The target is a bacterial RusA family crossover junction endodeoxyribonuclease.

Target sequence: MTDESLVIILPLPAKNLHPNHPIASMKGRFAKASAAKRYRKLAREHIRQEEISSAPWPHIEVQVTFYHPTKRRRDTDNAIASIKSAYDGIVDSGLVSDDTPEYMTRREPEFKFDPEFPRIEFVLTRLERPK

Starting nanobody, numbered sequentially along the chain: QVQLVESGGGLVQAGGSLRLSCAASGSTPDHEMPGWYRQAPGKQRELVAVILGLGFTFYADSVEGRSTISSDNAKNTVYLQLSSLKPEDTAVYYCNARPSRRGRNPEVYQYWGQGTQVTVSS

Predicted starting complex, target first:
């Protein structure tokens, strides 16, 4: 039995990945797709660098914490949407087989204030089964 | 247990450069996210730079374009190159390490060095 965790720290997502960001042009659509691809790759490669295992973990529990530079109230659904591509990257890395409930449990996100180091922290905990 | 020892501080004139070093010894984790912080007299400790993995780095606005953080894993050493130094950069500089892999209830989230003084004269 192993209760190990992996901590991944990512920058705050680009503004155009936020669902409230207006996109009114073809150039804007390409820029958003490119930003999502970069964020997905960043998450994938950070995990691959850790060289955890040749086989996926049976299940992971994901705790995400948003460290914002201001104390402004945030819409939780919008915040989660802005980092959707990071979850795709976690699956791409091979750490876990898929992001469905059989393989991944997502805890309620936390929001904290850190004007000196704005960031997204993922704590990915190996579990043998969901619960 | 990890021990972090900073070196390379000193007195330098404005416009000058310094390279700070942070040597790690002891039971080092395989993977860390090393960083540098600083604290000027009467101020809160602030982040200077951190390596988050695969060459991704974060720099505080106050040193962006004037600093470079890098690592030499063979020597277990992390460097902070400061250039175009200003009197406002005068502070004690601390290196820091955050393990990316953790056991069930880690006793320590971060490791800190003792600090090295940087003084920039006008």
């Amino acid at each position: 039995m192993t209760d190990e965790s992996l901590v991944i720290i990512l920058p705050l997502p680009a503004k155009n990945l936020h669902p409230n960001h207006p996109i009114a042009s073809m150039k804007g659509r390409f820029a958003k797709a490119s930003a999502a691809k970069r964020y997905r790759k960043l998450a994938r490669e950070h995990i691959r660098q850790e060289e955890i295992s040749s086989a996926p973990w049976p299940h992971i529990e994901v705790q995400v914490t948003f460290y914002h530079p201001t104390k402004r109230r945030r819409d939780t659904d919008n915040a989660i949407a802005s980092i959707k591509s990071a979850y795709d990257g976690i699956v791409d890395s091979g750490l876990v087989s898929d992001d469905t409930p059989e393989y991944m449990t997502r805890r309620e996100p936390e929001f904290k204030f850190d004007p000196e180091f704005p960031r997204i922290e993922f704590v990915l905990t190996r579990l043998e089964r969901p619960k | 247990q990890v021990q972090l020892v900073e070196s390379g501080g000193g007195l330098v004139q404005a416009g000058g450069s310094l390279r700070l070093s942070c040597a790690a010894s002891g039971s080092t984790p395989d993977h860390e996210m090393p960083g540098w912080y600083r604290q000027a007299p009467g101020k809160q400790r602030e982040l200077v730079a951190v390596i988050l993995g695969l060459g991704f780095t974060f720099y505080a606005d106050s040193v962006e374009g004037r600093s470079t953080i890098s690592s030499d894993n063979a020597k277990n050493t992390v460097y902070l190159q400061l250039s175009s130094l200003k009197p406002e950069d005068t502070a004690v500089y601390y290196c820091n390490a955050r393990p990316s892999r953790r056991g069930r209830n880690p006793e320590v989230y971060q490791y800190w060095g003792q600090g090295t003084q940087v003084t920039v004269s006008s």

All structures and binding outcomes here come from computation, not measurement.

## Step 1: Arg102

Arg102 in the nanobody's CDR3, which forms a backbone hydrogen bond with target Ser5 and packs against target Val7, goes to Leu. Predicted binding is essentially unchanged, so Arg stays. Leu keeps the backbone bond and touches both residues, suggesting that this strand pairing needs no positive charge.

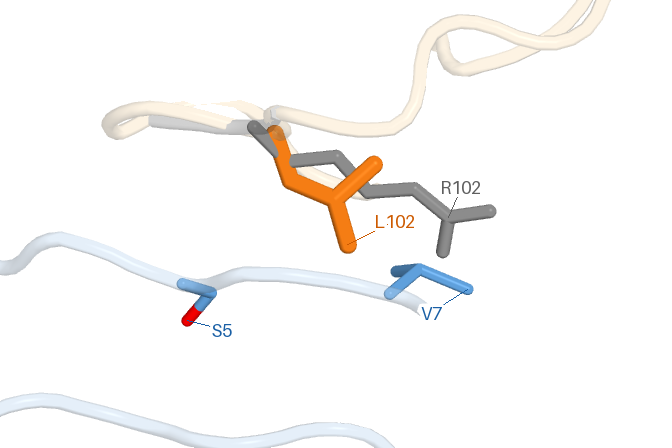
Arg102 to Leu beside Ser5 and Val7, with the old side chain gray, the new one orange and target residues blue. Each close-up shows one of several predicted models, with close polar atoms joined by dashes; the discussion ignores those that don't recur across predictions.

## Step 2: Leu54, Phe58, Arg101

The mutations are Leu54 to Tyr, Phe58 to Tyr and Arg101 to Lys. In CDR2, Leu54 rests on the target's helix at Glu45 and Gln49, and Phe58 on target Phe117. Arg101 reaches target Glu50 and Ile52. Predicted affinity decreases sharply, and the set is dropped. With no reliable pose, the cause cannot be traced.

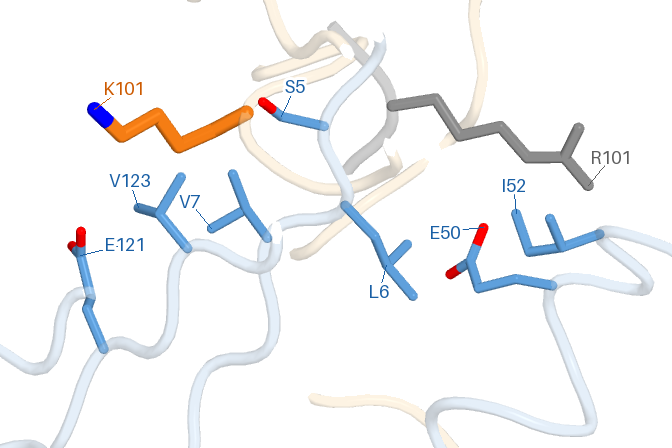
Arg101 to Lys, overlaid on the earlier pose near target Val7, Glu50 and Ile52.

## Step 3: His31, Gly53, Asn105

His31 goes to Phe, Gly53 to Ala and Asn105 to Asp. His31 in CDR1 lies against target Glu50, Gly53 hydrogen-bonds through its backbone to target His46, and Asn105 has no lasting contact. This variant badly underperforms in silico and is discarded. Its placement is too uncertain to single out a mutation.

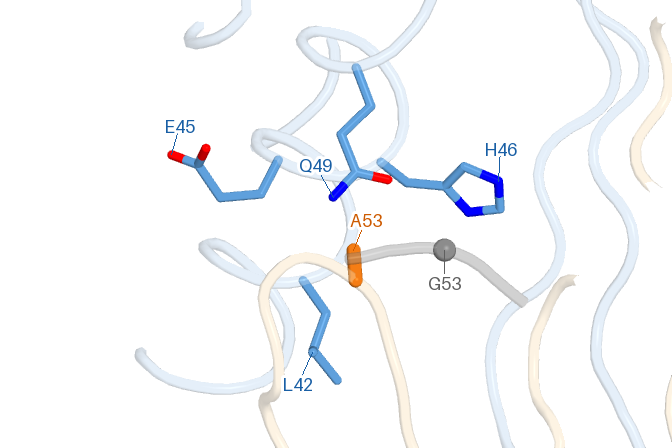
Gly53 to Ala beside target Leu42, Glu45, His46 and Gln49.

## Step 4: Gly53, Phe58, Tyr109

This step combines Gly53 to Ala, Phe58 to His and Tyr109 to Trp. The first two positions meet target His46 and Phe117 respectively, while Tyr109 has no steady partner. The modelled interaction gets stronger, making this the working design.

Ala53 packs against His46. His58 stays on Phe117 and adds a hydrogen bond to the target's Glu116 backbone, which a Phe ring cannot make. Trp109 makes no stable contact, and nanobody Arg98 gains a salt bridge to target Glu121. The added polar contacts may help, but no mutation is isolated.

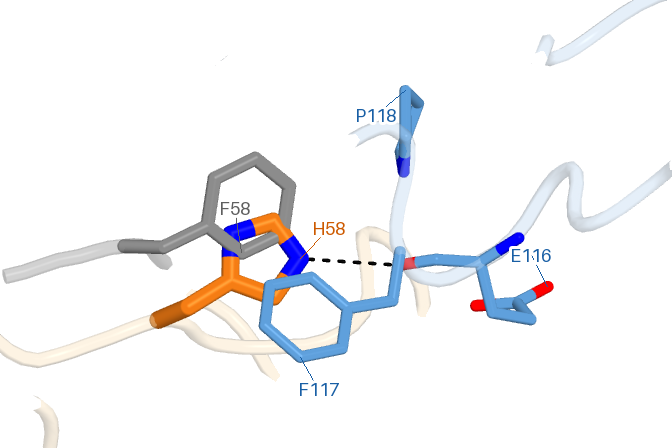
Phe58 to His beside target Glu116, Phe117 and Pro118.

## Step 5: Glu32, Arg102

Glu32, a CDR1 residue without regular target contact, goes to Ser. Arg102, paired with target Ser5 and touching Val7, goes to Leu. Predicted affinity increases, and both are kept.

Leu102 retains the backbone bond, and nanobody Leu52 regains packing on target Ile9 that it lost in step 4. Ser32 has no steady contact. Since Leu102 alone was neutral earlier, removing a negative charge near an acidic surface may be what helps, though Ser32 is not tested separately.

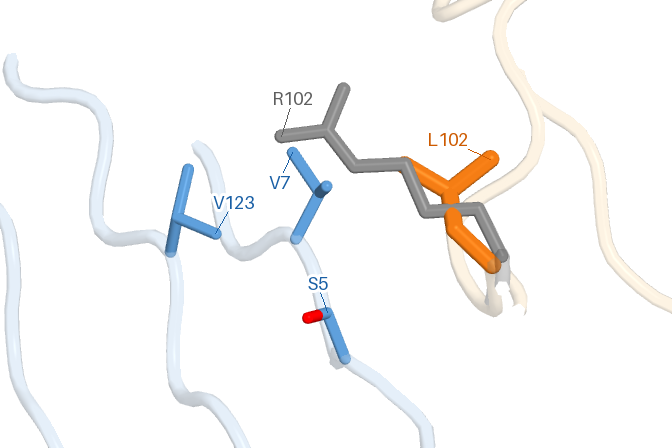
Arg102 to Leu near target Ser5, Val7 and Val123.

## Step 6: Asp30, Asn105, Pro106

Asp30 goes to Ser, Asn105 to Ile and Pro106 to Val. None of the original residues holds a contact with the target. Predicted binding is greatly reduced, and the set is rejected. No dependable pose emerges. The contacts offer no explanation, although losing Pro106 could loosen CDR3.

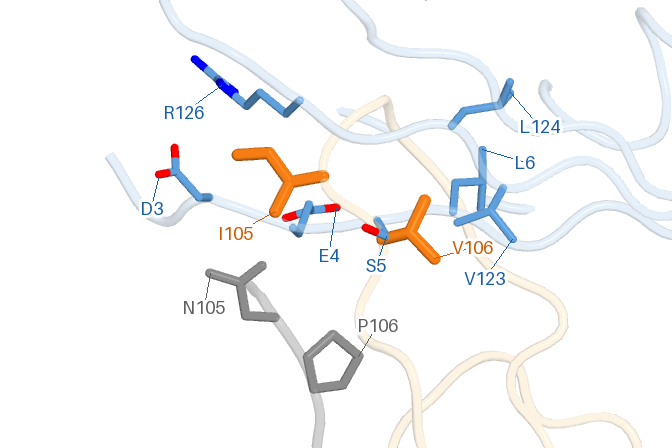
Pro106 to Val and Asn105 to Ile, overlaid on the earlier pose near target Asp3 to Leu6.

## Step 7: Arg101, Gly103

Next come Arg101 to Phe and Gly103 to Leu. Arg101 now forms a salt bridge with target Glu4 and leans on target Ile52, while Gly103 grazes target Asp3. The pair is predicted to destabilize the complex severely and is dropped. The pose is uncertain, but two hydrophobic side chains plausibly suit this acidic segment poorly.

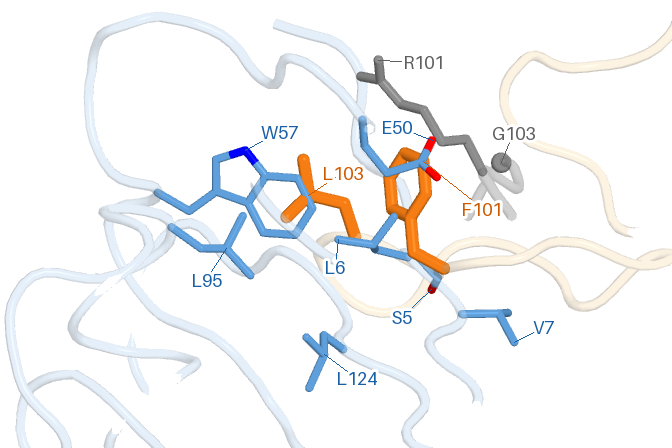
Arg101 to Phe and Gly103 to Leu, overlaid on the earlier pose near target Ser5, Val7 and Glu50.

## Step 8: His31

His31, which packs against and hydrogen-bonds to target Glu50, goes to Phe. The modelled interaction gets weaker, so His stays. Phe31 loses both contacts, and nanobody Asp30 ends up near the like-charged Glu50. A nonpolar ring is probably a poor neighbor for this carboxylate.

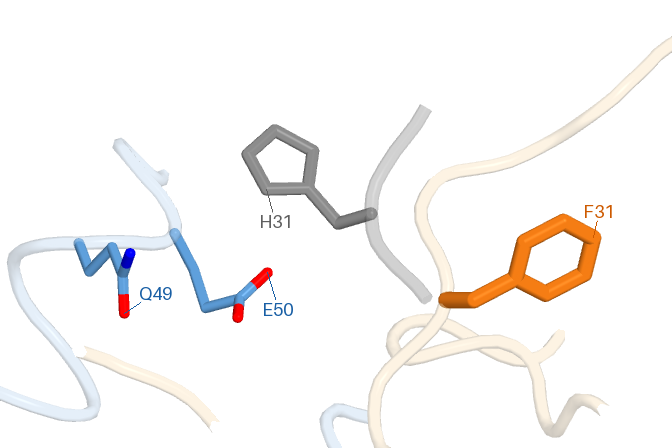
His31 to Phe near target Gln49 and Glu50.

## Step 9: Leu52, Arg98, Leu102

The mutations are Leu52 to Ile, Arg98 to Val and Leu102 to Val. Leu52 spans target Ile9 and Phe117, Arg98 pairs with target Glu121 despite nearby target Arg119, and Leu102 bonds to the backbone of target Ser5. Predicted affinity decreases steeply, and none is kept.

The new Ile52 loses Ile9 and Val98 loses the salt bridge, whereas Val102 keeps its backbone bond. The first two are therefore the likelier causes.

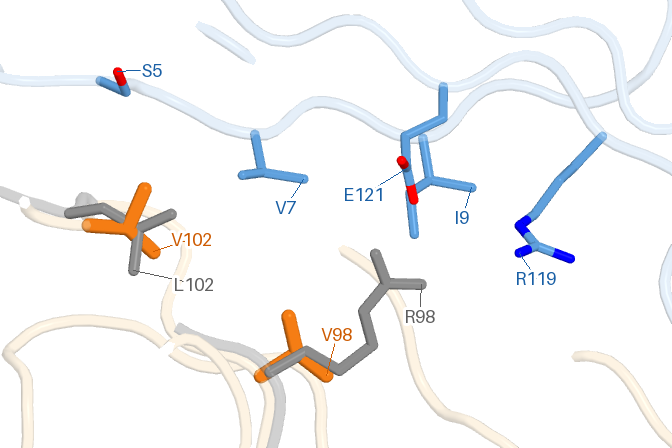
Leu102 to Val and Arg98 to Val near target Ser5, Val7, Arg119 and Glu121.

## Step 10: His58

His58, which sits on target Phe117 and hydrogen-bonds to the Glu116 backbone, goes to Tyr. The variant underperforms in silico by a wide margin and is discarded.

Tyr still touches Phe117, but the hydrogen bond disappears, as does Leu52's packing on Phe117. Phe served here without that bond, so Tyr's extra length may also matter. The same residue could have contributed in step 2.

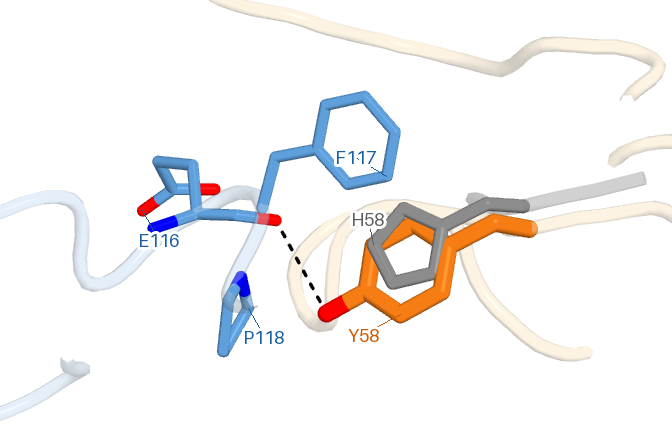
His58 to Tyr beside target Glu116, Phe117 and Pro118.

## Step 11: His58, Gly103

His58, on the target's Glu116–Phe117 loop, goes to Pro, and Gly103, brushing target Asp3, goes to His. The modelled interaction gets much weaker, so both are dropped. There is no trustworthy pose. Pro removes the ring and its hydrogen bond, and His103 may restrict CDR3, so either could be responsible.

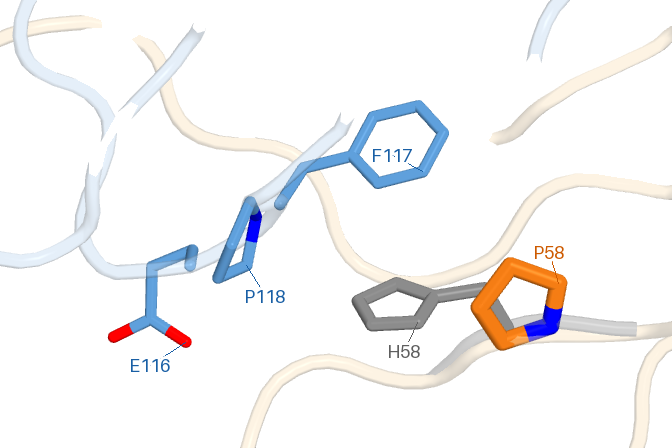
His58 to Pro, overlaid on the earlier pose beside target Glu116, Phe117 and Pro118.

## Step 12: Pro34

Pro34 in CDR1, which has no steady target contact, goes to Asn. Predicted binding is improved, and this becomes the working design.

Asn34 also stays off the target. However, nanobody Ser32 now packs on target Val7 and Ile9, while His31 lets go of Glu50. The effect looks indirect: removing proline's constraint may let CDR1 settle against the target's strand.

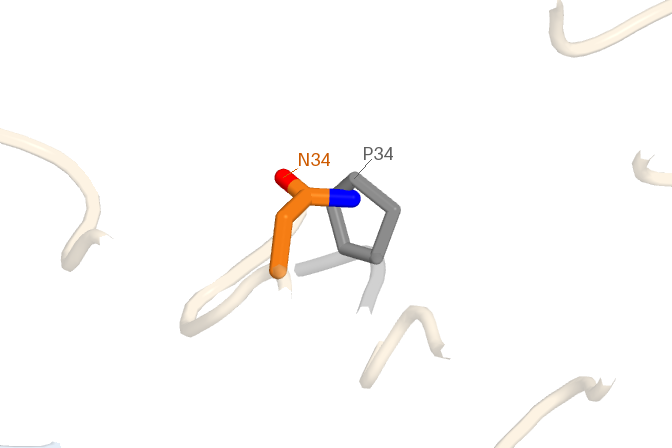
Pro34 to Asn, with no target residue close enough to draw.

## Step 13: Ser32, Leu52

Ser32, resting on target Val7 and Ile9, goes to Gly. Leu52, touching target Ile9, Leu10 and Phe117, goes to Val. Together they are predicted to destabilize the complex and are not kept. Gly32 only skims target Glu50, and Val52 retains just Ile9. Both side chains seem too small to cover this hydrophobic patch.

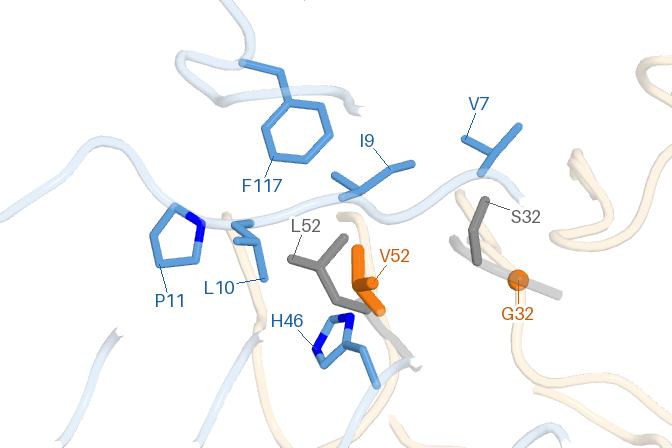
Leu52 to Val and Ser32 to Gly near target Val7, Ile9, Leu10 and Phe117.

## Step 14: Ser100

Ser100 in CDR3, which pairs with the backbone of target Val7 and hydrogen-bonds to target Glu50, goes to Ala. Predicted affinity holds about level, and Ser remains. Ala preserves the backbone pairing but loses the Glu50 bond, so the hydroxyl appears dispensable.

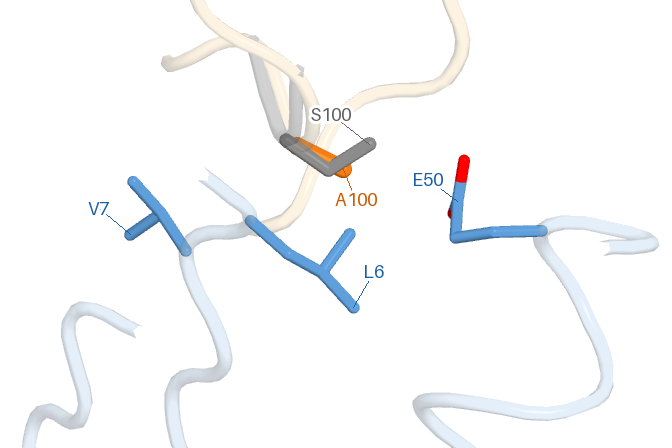
Ser100 to Ala near target Leu6, Val7 and Glu50.

## Step 15: Leu52, Leu54, Ser100

Leu52 goes to Ile, Leu54 to Gly and Ser100 to Gly. Leu52 covers target Ile9, Leu10 and Phe117, Leu54 lies on target Glu45, His46 and Gln49, and Ser100 bonds to target Val7 and Glu50. Predicted binding is sharply reduced, and the set is rejected.

The new Ile52 reaches only Ile9, while the glycines keep only backbone bonds, to Gln49 and Val7. Lost CDR2 packing is a likely cause, though the effects cannot be separated.

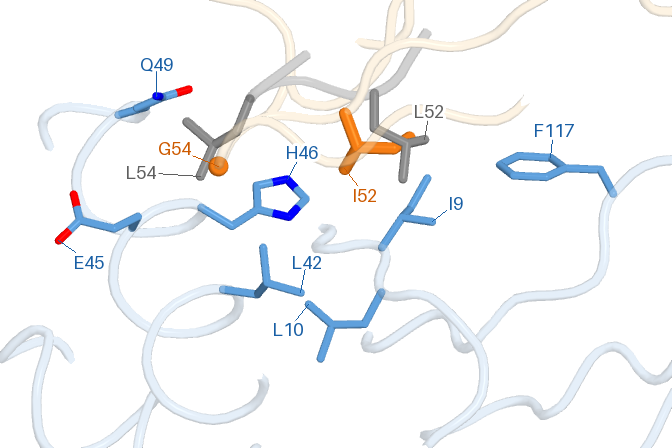
Leu52 to Ile and Leu54 to Gly near target Ile9, Glu45, His46, Gln49 and Phe117.

## What this target wants

The best design comes from step 12 and far outperforms the start in silico. It carries Ser32, Asn34, Ala53, His58, Leu102 and Trp109.

Final sequence: QVQLVESGGGLVQAGGSLRLSCAASGSTPDHSMNGWYRQAPGKQRELVAVILALGFTHYADSVEGRSTISSDNAKNTVYLQLSSLKPEDTAVYYCNARPSRLGRNPEVWQYWGQGTQVTVSS

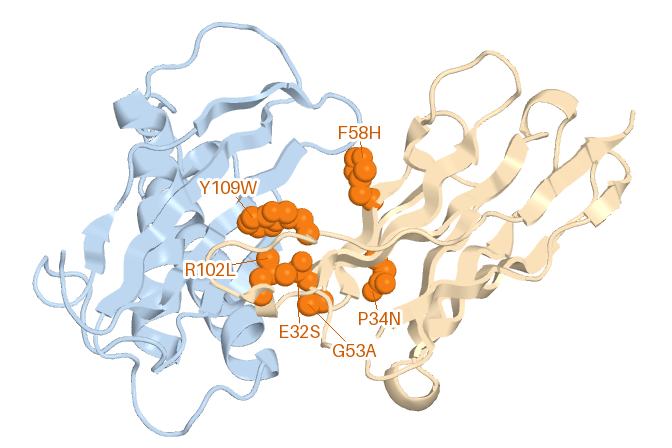
The final complex, with the target pale blue, the nanobody pale orange and mutated side chains as orange spheres.

The predictions favor covering the target's Val7, Ile9, Leu10 and Phe117 with nanobody Ser32, Met33, Val50 and Leu52, with Asn rather than Pro at nearby position 34. Ala53 and Leu54 fit the target's helix, and His58 gives its Glu116–Phe117 loop both a compact ring and a hydrogen bond.

In CDR3, positions 100 and 102 pair with the target's strand through their backbones, and tolerate Ala and Arg respectively. Arg98 and Arg101 supply positive charges for target Glu121 and Glu4.

The predictions disfavor Tyr58 and Phe31, each tested alone. Evidence from combined mutations also argues against Ile or Val at 52, Gly at 32 or 54, Pro at 58, bulky residues at 103, and replacing Arg98 or Arg101.